# Minibinder variants against a Runella polyketide cyclase / dehydrase and lipid transport protein

The target was a polyketide cyclase / dehydrase and lipid transport protein from Runella.

Target sequence: MATKNLLLNHSFTCDLARVYDFILDFRKFGEFHPYMVNVHELKKTATNGIEYQVNEEVLLLGFLKMRPEYNVEVLEIEKDKHVRYVSNVKGGIVLVIDFNFVYDKNTNQVELAEHIVVKGNRWLIAYFITLLKKAHLQLFDNLAGSL

Starting minibinder sequence: QLPPPKYDEWNDDGSGGELEEAALLKAEKPFLKYVKKLIKKGGEEYKKKIEDNGDLFFSLFIDFFYKYFNQ

Predicted structure:
Amino acid sequence: MATKNLLLNHSFTCDLARVYDFILDFRKFGEFHPYMVNVHELKKTATNGIEYQVNEEVLLLGFLKMRPEYNVEVLEIEKDKHVRYVSNVKGGIVLVIDFNFVYDKNTNQVELAEHIVVKGNRWLIAYFITLLKKAHLQLFDNLAGSL
Amino acid sequence: QLPPPKYDEWNDDGSGGELEEAALLKAEKPFLKYVKKLIKKGGEEYKKKIEDNGDLFFSLFIDFFYKYFNQ
């Protein structure tokens, strides 16, 4: 069992609510995600989060059409400041993402820090995190283009 | 107070100086050949088995990369 961390930073010129609501509503997040083809809200969790089922389509190695399915729990840790995603992905991968928001009303700038923690087999999570990084960079580029 | 070190995607608190991304780039073509060879032997039915069973893909991945880098 190995652990990998990835820190991504994103900056937007907009009202905080536009970015915050996008992250909090995981269905919106899924619409901008390059691999997610379906996001389905399941239930409120015992930890007061919302659980979603995710279906993806991913082309691996240029020819393998993989269709992963997994659940994600979305937790509002602190309103307007901190949202957490928690997922147990197949292959024994555990994913936790913490989103932290800093808003400067004078410049109308949202700074979004994304701290990604992945646990699992050393080689598998090294591969998984490269796919994750590419997907999230594209997702937040798409978001920036839509603001 | 010193600023926190800048993270790279592969240089985190648990792995020291190991650069798995560089290793993955080096091994990508050999892994692709390995998977294609297995599919050639097992046919389209085996390819579909991999595509429908992520655990099978993960086990092939782990087995290949472990052997490739543990000489």

All structures and changes in binding described here were predicted computationally, and none was measured.

## L24A

Taken alone, L24A was predicted to bind about as tightly as the starting design, which served as the first reference. In binder helix 1, Ala24 still touched target Ala126 and Tyr127, as the leucine had. The salt bridge to target Lys4 passed from binder Glu20 to Glu21, and new backbone hydrogen bonds to target Asn5 may have offset some lost packing nearby. The mutation was not kept.

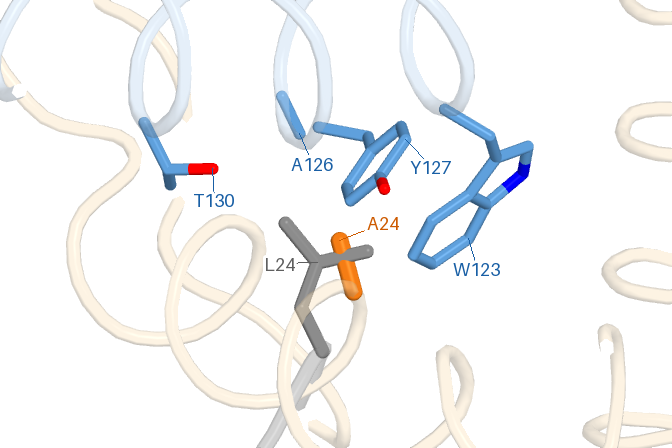
L24A with target Trp123, Ala126, Tyr127 and Thr130, showing the old side chain in gray, the new one in orange and target residues in blue. Throughout, dashed lines are the polar contacts of just the one model drawn; the text follows the consensus of the predictions, so the two can differ.

## D12N+F31K

Against the target, D12N+F31K performed far worse than the reference in the prediction. Binder Asp12, in a loop, had only grazed target residues Thr3 to Asn5, while Phe31 in helix 1 had rested against target Leu61. The variant could not be placed reliably. A charge beside that leucine was a plausible cause, although the mutations were not separated.

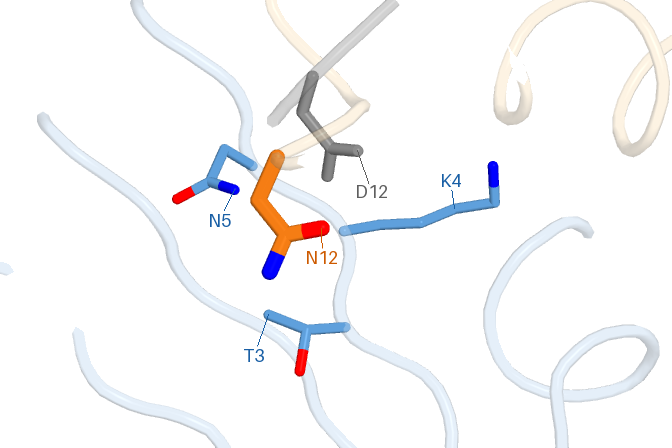
D12N with target Thr3, Lys4 and Asn5.

## Y7F

Checked in silico, Y7F looked neutral and was not retained. Neither tyrosine nor phenylalanine at this binder loop position held a steady contact with the target, so the hydroxyl group probably contributed little.

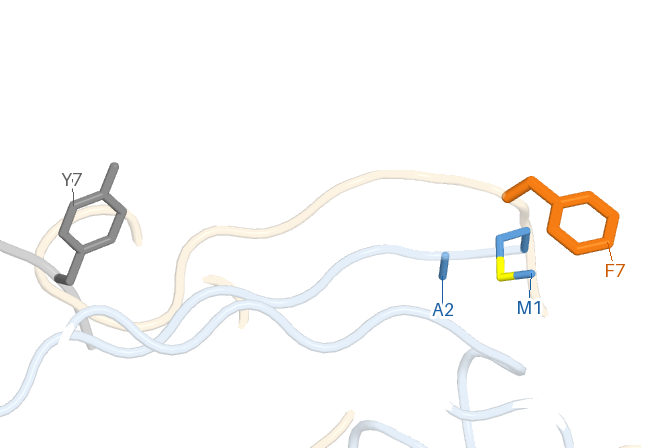
Y7F with target Met1 and Ala2, the old binder superimposed on the new pose.

## I39M+E51H

I39M+E51H was expected to bind less tightly than the reference. Binder Ile39 in helix 1 had lain against target Phe63, while Glu51 in helix 2 had contacted target Leu64 and Lys65 and hydrogen-bonded to the latter's backbone. No dependable pose emerged, leaving it unclear which mutation was responsible.

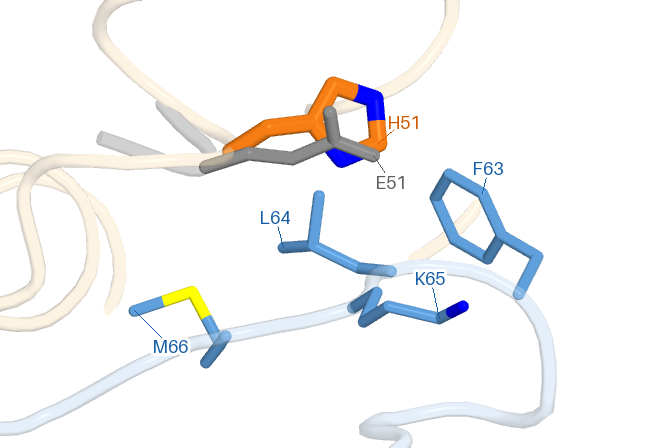
E51H with target Phe63, Leu64, Lys65 and Met66.

## L32A+G54E

In the model, L32A+G54E performed better than the reference. Binder Gly54 in helix 3 had scarcely reached target Met66, whereas Glu54 lay against target Pro68 and Lys90 and formed a salt bridge with the lysine. In helix 1, shortening Leu32 to alanine preserved contact with target Leu61 but gave up Phe63, which binder Val35 now touched. The new charge pair seemed the likelier source of the gain, but it was not tested alone. Both mutations entered the reference.

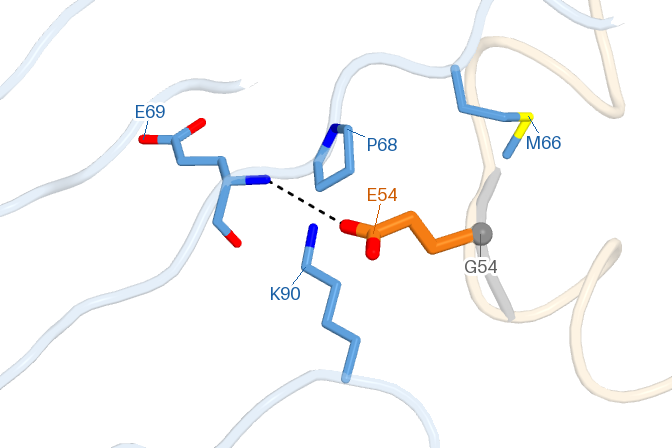
G54E with target Met66, Pro68, Glu69 and Lys90.

## K36D+E51M

Computationally, K36D+E51M looked like a step down from the new reference. In binder helix 1, Asp36 only brushed target Phe63, where the longer lysine had packed, and binder Ile39 also lost that ring. Binder Met51 stayed against target Leu64 and Lys65 but lost Met66 and the hydrogen bond to the Lys65 backbone. Either thinner packing or the missing carboxylate could have accounted for the decline.

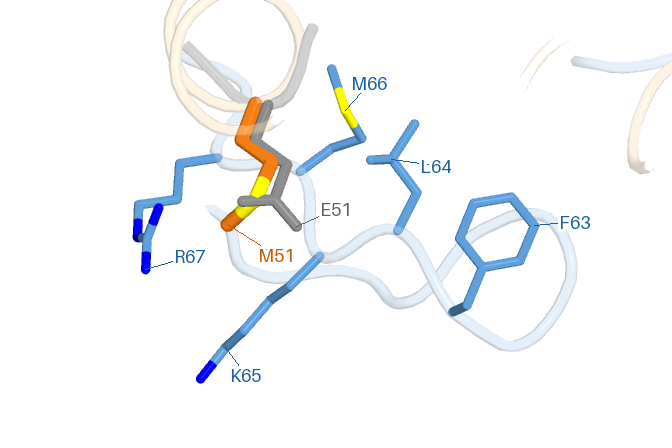
E51M with target residues Phe63 to Arg67.

## D12E+L24A+F31W

D12E+L24A+F31W was predicted to bind more weakly than the reference. Binder position 12 remained without a steady contact, Ala24 touched target Tyr127 as well as Ala126, and Trp31 met target Leu61 as the phenylalanine had. The pose shifted, rearranging polar contacts at target Lys4 and Asn5. These contacts did not clearly explain the loss.

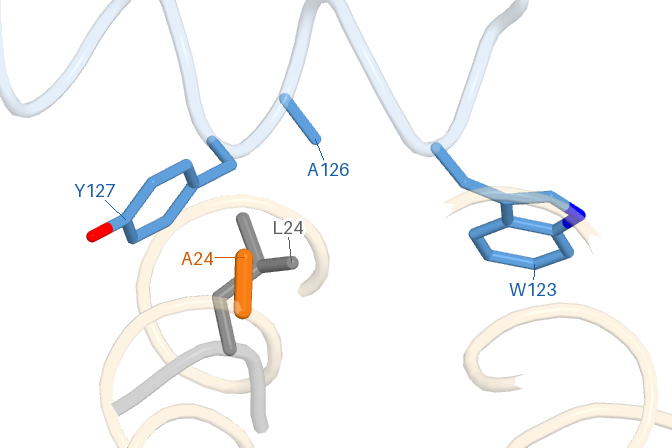
L24A with target Trp123, Ala126 and Tyr127.

## E51R+E54W

Modelled against the target, E51R+E54W performed far worse than the reference. Binder Arg51 exchanged the hydrogen bond to target Lys65 for a backbone one with target Arg67, but brought its positive charge close to that arginine. Binder Trp54 packed against target Leu60, Met66 and Pro68 and could not form the Lys90 salt bridge. Added hydrophobic contact apparently did not make up for removing two acids from a basic stretch of the interface.

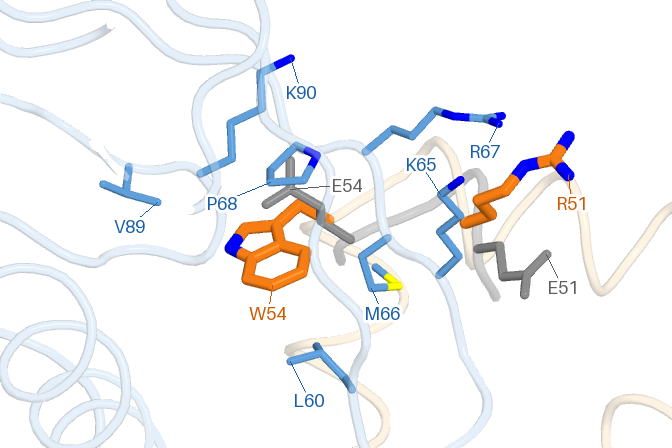
E51R+E54W with target Leu60, Lys65, Met66, Arg67, Pro68 and Lys90.

## L24N+F31Y+D55P

In silico, L24N+F31Y+D55P looked like a downgrade. Binder Asn24 traded contact with target Ala126 for Tyr127 and a hydrogen bond to the Trp123 backbone, while Tyr31 remained on target Leu61. Binder Pro55 lost the aspartate's marginal contact with target Lys90 and Gly91, and its neighbour Glu54 no longer packed against that lysine. Proline may have disturbed helix 3, though added polarity at positions 24 and 31 could also have contributed.

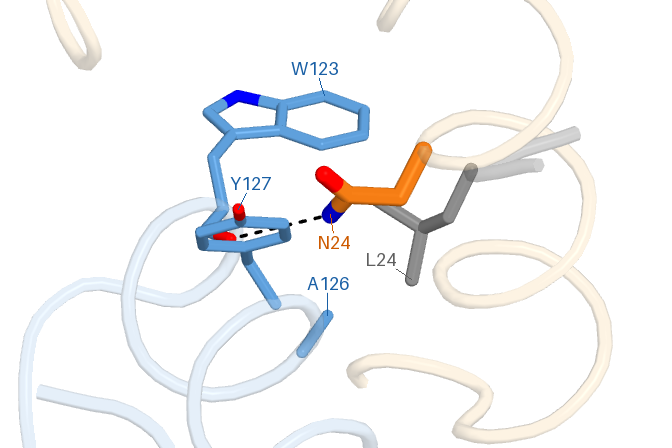
L24N with target Trp123, Ala126 and Tyr127.

## Y7I+K36R+F61H

Y7I+K36R+F61H was expected to bind about as tightly as the reference and was not adopted. Binder Ile7 lost a faint contact with target Leu7. Despite a shifted pose, binder Arg36 still met target Phe63, and His61 in helix 3 still met target Trp123, Leu124 and Tyr127. Keeping a long side chain and a flat ring at these positions may have sufficed to preserve the packing.

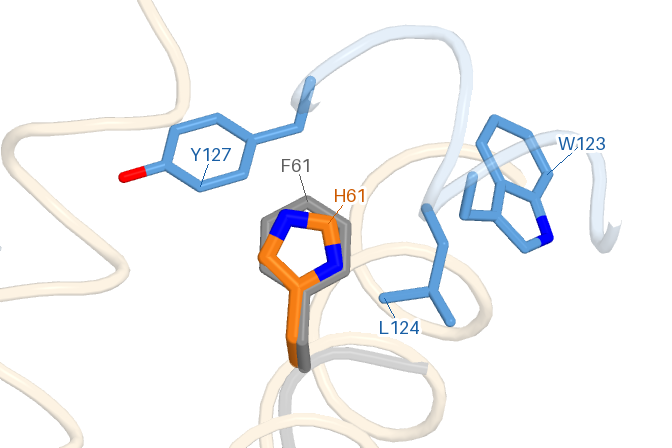
F61H with target Trp123, Leu124 and Tyr127.

## L2E+D8F

L2E+D8F performed on par with the reference in the prediction and was set aside. Neither binder loop position had engaged the target consistently. Afterwards Glu2 remained free and Phe8 only skimmed target Arg122, consistent with both lying outside the main interface.

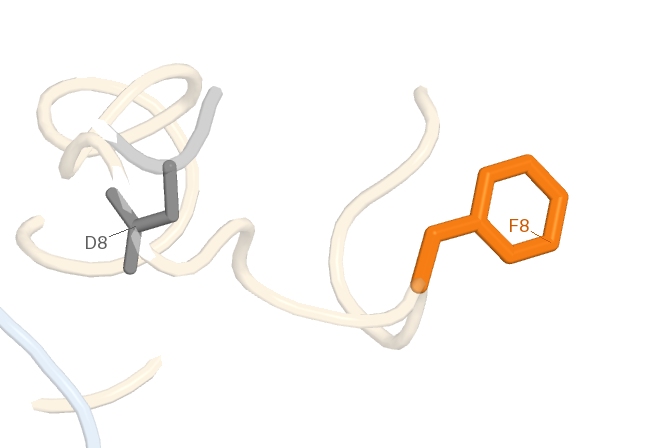
D8F, with the old binder superimposed on the new pose.

## K47N

Checked computationally, K47N looked detrimental. Binder Lys47 in helix 2 had lightly touched target Phe63 and Leu64, and asparagine grazed only Leu64. The pose shifted, so that binder Ile39 lost target Phe63, and binder Glu51 lost target Leu64 and its hydrogen bond to Lys65. The cost was therefore probably indirect, and new packing by binder Glu20 and Ala23 around target Trp123 did not appear to repay it.

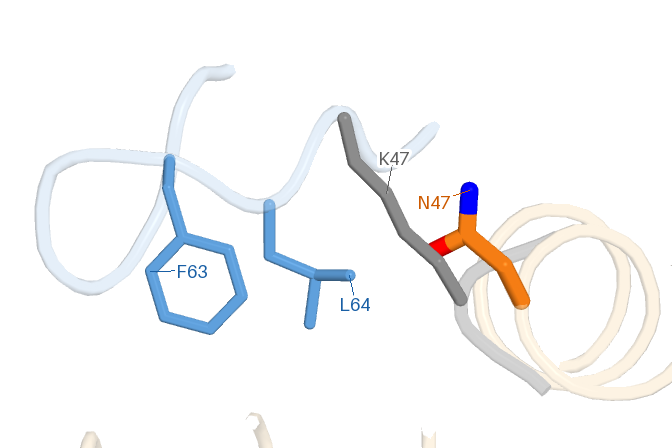
K47N with target Phe63 and Leu64.

## K6S

On its own, K6S was predicted to bind about as well as the reference. Neither side chain at this binder loop position made a lasting target contact. A salt bridge appeared between binder Asp52 and target Arg67 without evident benefit, and the reference was unchanged.

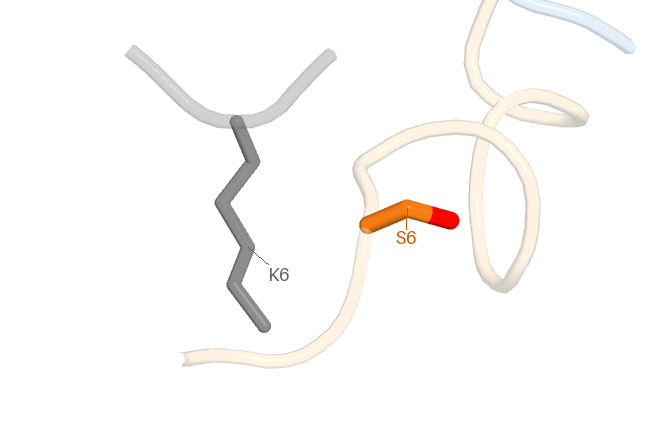
K6S, with the old binder superimposed on the new pose.

## G16D+L24I+K36L

Against the target, G16D+L24I+K36L was computed to outperform the reference. Binder Ile24 reached target Trp123 and Tyr127 in addition to Ala126. Nearby in helix 1, Leu25 gained target Thr130, and Glu28 packed against and hydrogen-bonded to target Tyr127. Binder Leu36 kept the contact with target Phe63 using an uncharged side chain, while loop position 16 had no steady contact before or after. A closer fit of helix 1 was a reasonable explanation, though no single mutation could be credited. All three were carried forward.

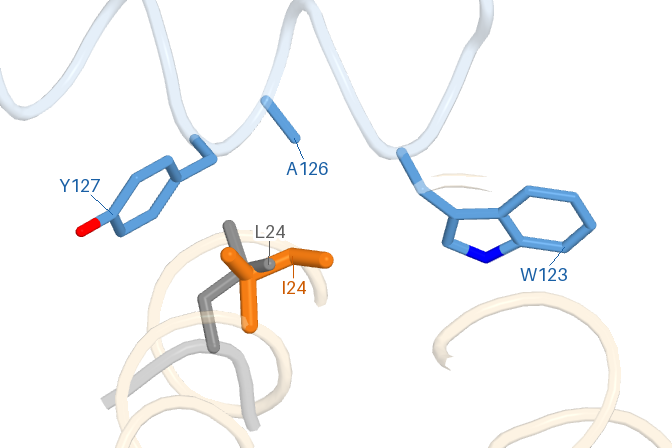
L24I with target Trp123, Ala126 and Tyr127.

## F61L

Evaluated in silico, F61L looked like an upgrade. The binder's new leucine touched the same target residues as the phenylalanine: Trp123, Leu124 and Tyr127. Binder Phe65 gained target Tyr127, binder Val35 gained target Leu61, and binder Glu21 left target Thr130 for a salt bridge with Lys133, although binder Glu54 lost its packing against target Lys90. The smaller side chain may have let the surrounding helices settle against the target. This variant became the reference.

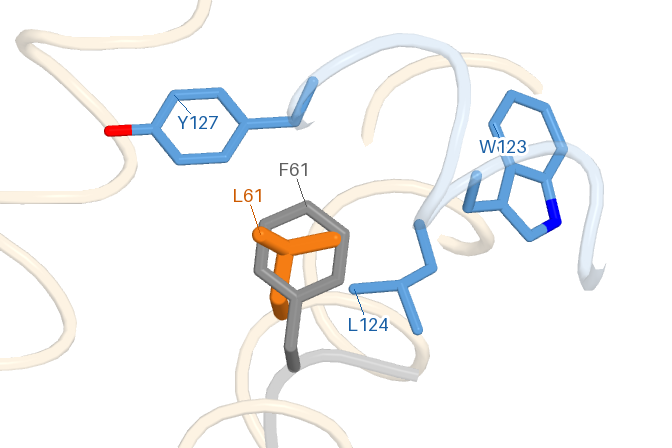
F61L with target Trp123, Leu124 and Tyr127.

## W10L+I24V+F58L

The predicted affinity of W10L+I24V+F58L roughly matched that of the reference, which was kept. Binder Val24 retained target Ala126, Tyr127 and Thr130, Leu58 in helix 3 retained target Lys90 and Leu124 but not Gly91, and loop residue Leu10 newly grazed target Asn5. In the shifted pose, binder Glu54 packed against target Lys90 without the salt bridge, suggesting that this bond was not indispensable.

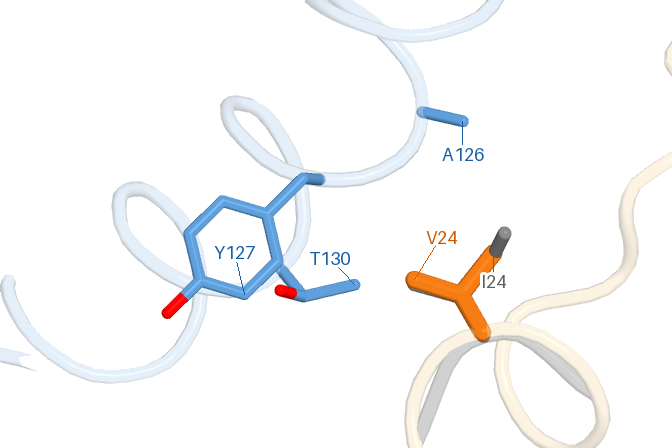
I24V with target Ala126, Tyr127 and Thr130.

## V35Y+E54I+I62W

V35Y+E54I+I62W performed far worse than the reference in the model. Binder Tyr35 kept target Phe63 but exchanged target Leu61 for Leu64, and binder Ile54 touched target Met66, Pro68 and Lys90 with no charge to pair. In helix 3, Trp62 added a hydrogen bond to target Asn121 and contact with Trp123. Meanwhile, binder Ile39 and Ile50 lost target Phe63 and Leu64, respectively, and binder Glu51 lost its hydrogen bond. Crowding by the tyrosine and removal of the acid were both plausible causes.

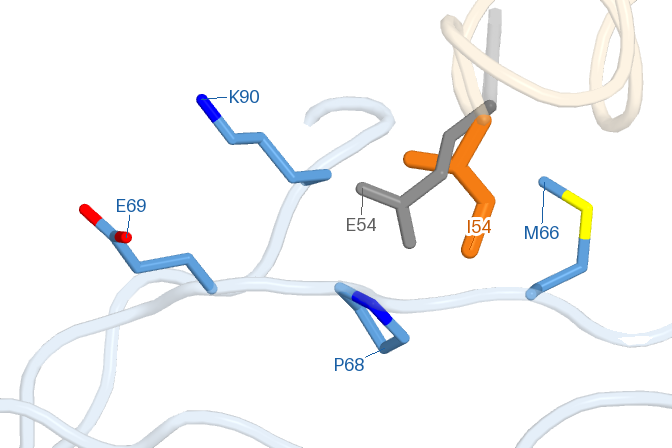
E54I with target Met66, Pro68, Glu69 and Lys90.

## W10L+L19E

In silico, W10L+L19E appeared to make little difference and was not kept. Binder position 10 had no steady contact with either side chain. Loop residue Glu19 lost the leucine's packing against target Trp123 and its backbone hydrogen bond to target Lys4. The pose shifted and binder Ile24 picked up Trp123, which may have compensated.

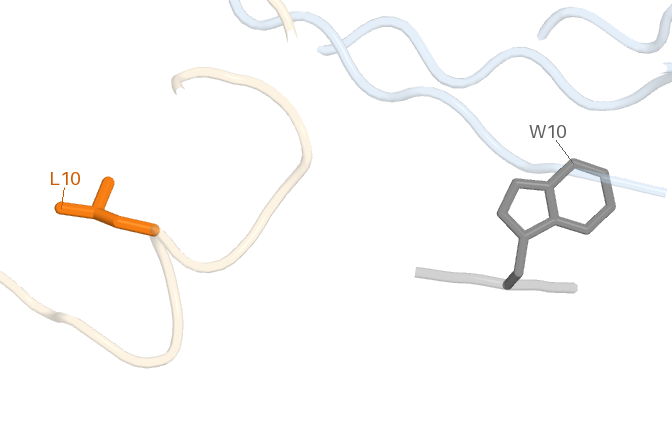
W10L, with the old binder superimposed on the new pose.

## G16D+L24I+L32A+K36L+G54E+F61L

The best design overall was the reference established by F61L. It carried these six mutations, had a confidently modelled interface and was predicted to bind far better than the starting design.

Final sequence: QLPPPKYDEWNDDGSDGELEEAAILKAEKPFAKYVLKLIKKGGEEYKKKIEDNEDLFFSLLIDFFYKYFNQ

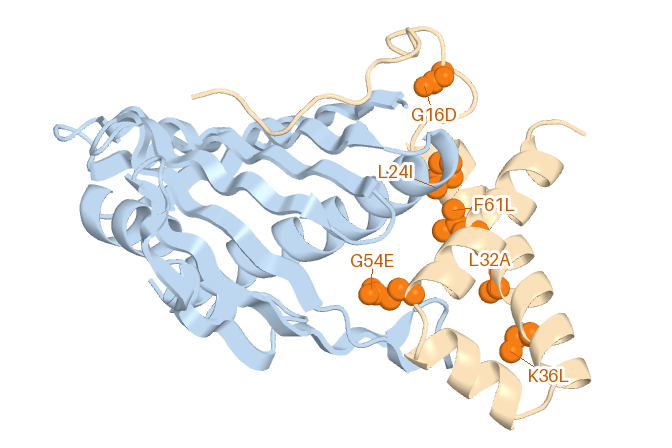
The whole final complex, with the target in pale blue, the binder in pale orange and side chains that differ from the start as orange spheres.

The predictions favored hydrophobic cover for two target patches. Around target Trp123, Leu124, Ala126 and Tyr127, they preferred leucine to phenylalanine at binder position 61, accompanied by isoleucine or valine at 24 and phenylalanine or leucine at 58. Binder Phe65, Tyr66 and Phe69 also met Trp123 but were never varied. The second patch, target Leu60, Leu61, Phe63 and Leu64, was covered by nonpolar binder residues Phe31, Ala32, Val35, Leu36, Ile39, Ile50 and Phe57.

Beside these patches, the predictions favored glutamate at binder position 51, hydrogen-bonded to the target Lys65 backbone, and at 54, facing target Lys90. Every variant that replaced either glutamate scored lower, although each carried several mutations. The predictions also disfavored asparagine in place of binder Lys47, and combinations that replaced Phe31, put proline at 55, or enlarged positions 35 and 62. Mutations at binder loop positions 2, 6, 7, 8 and 10 made little predicted difference.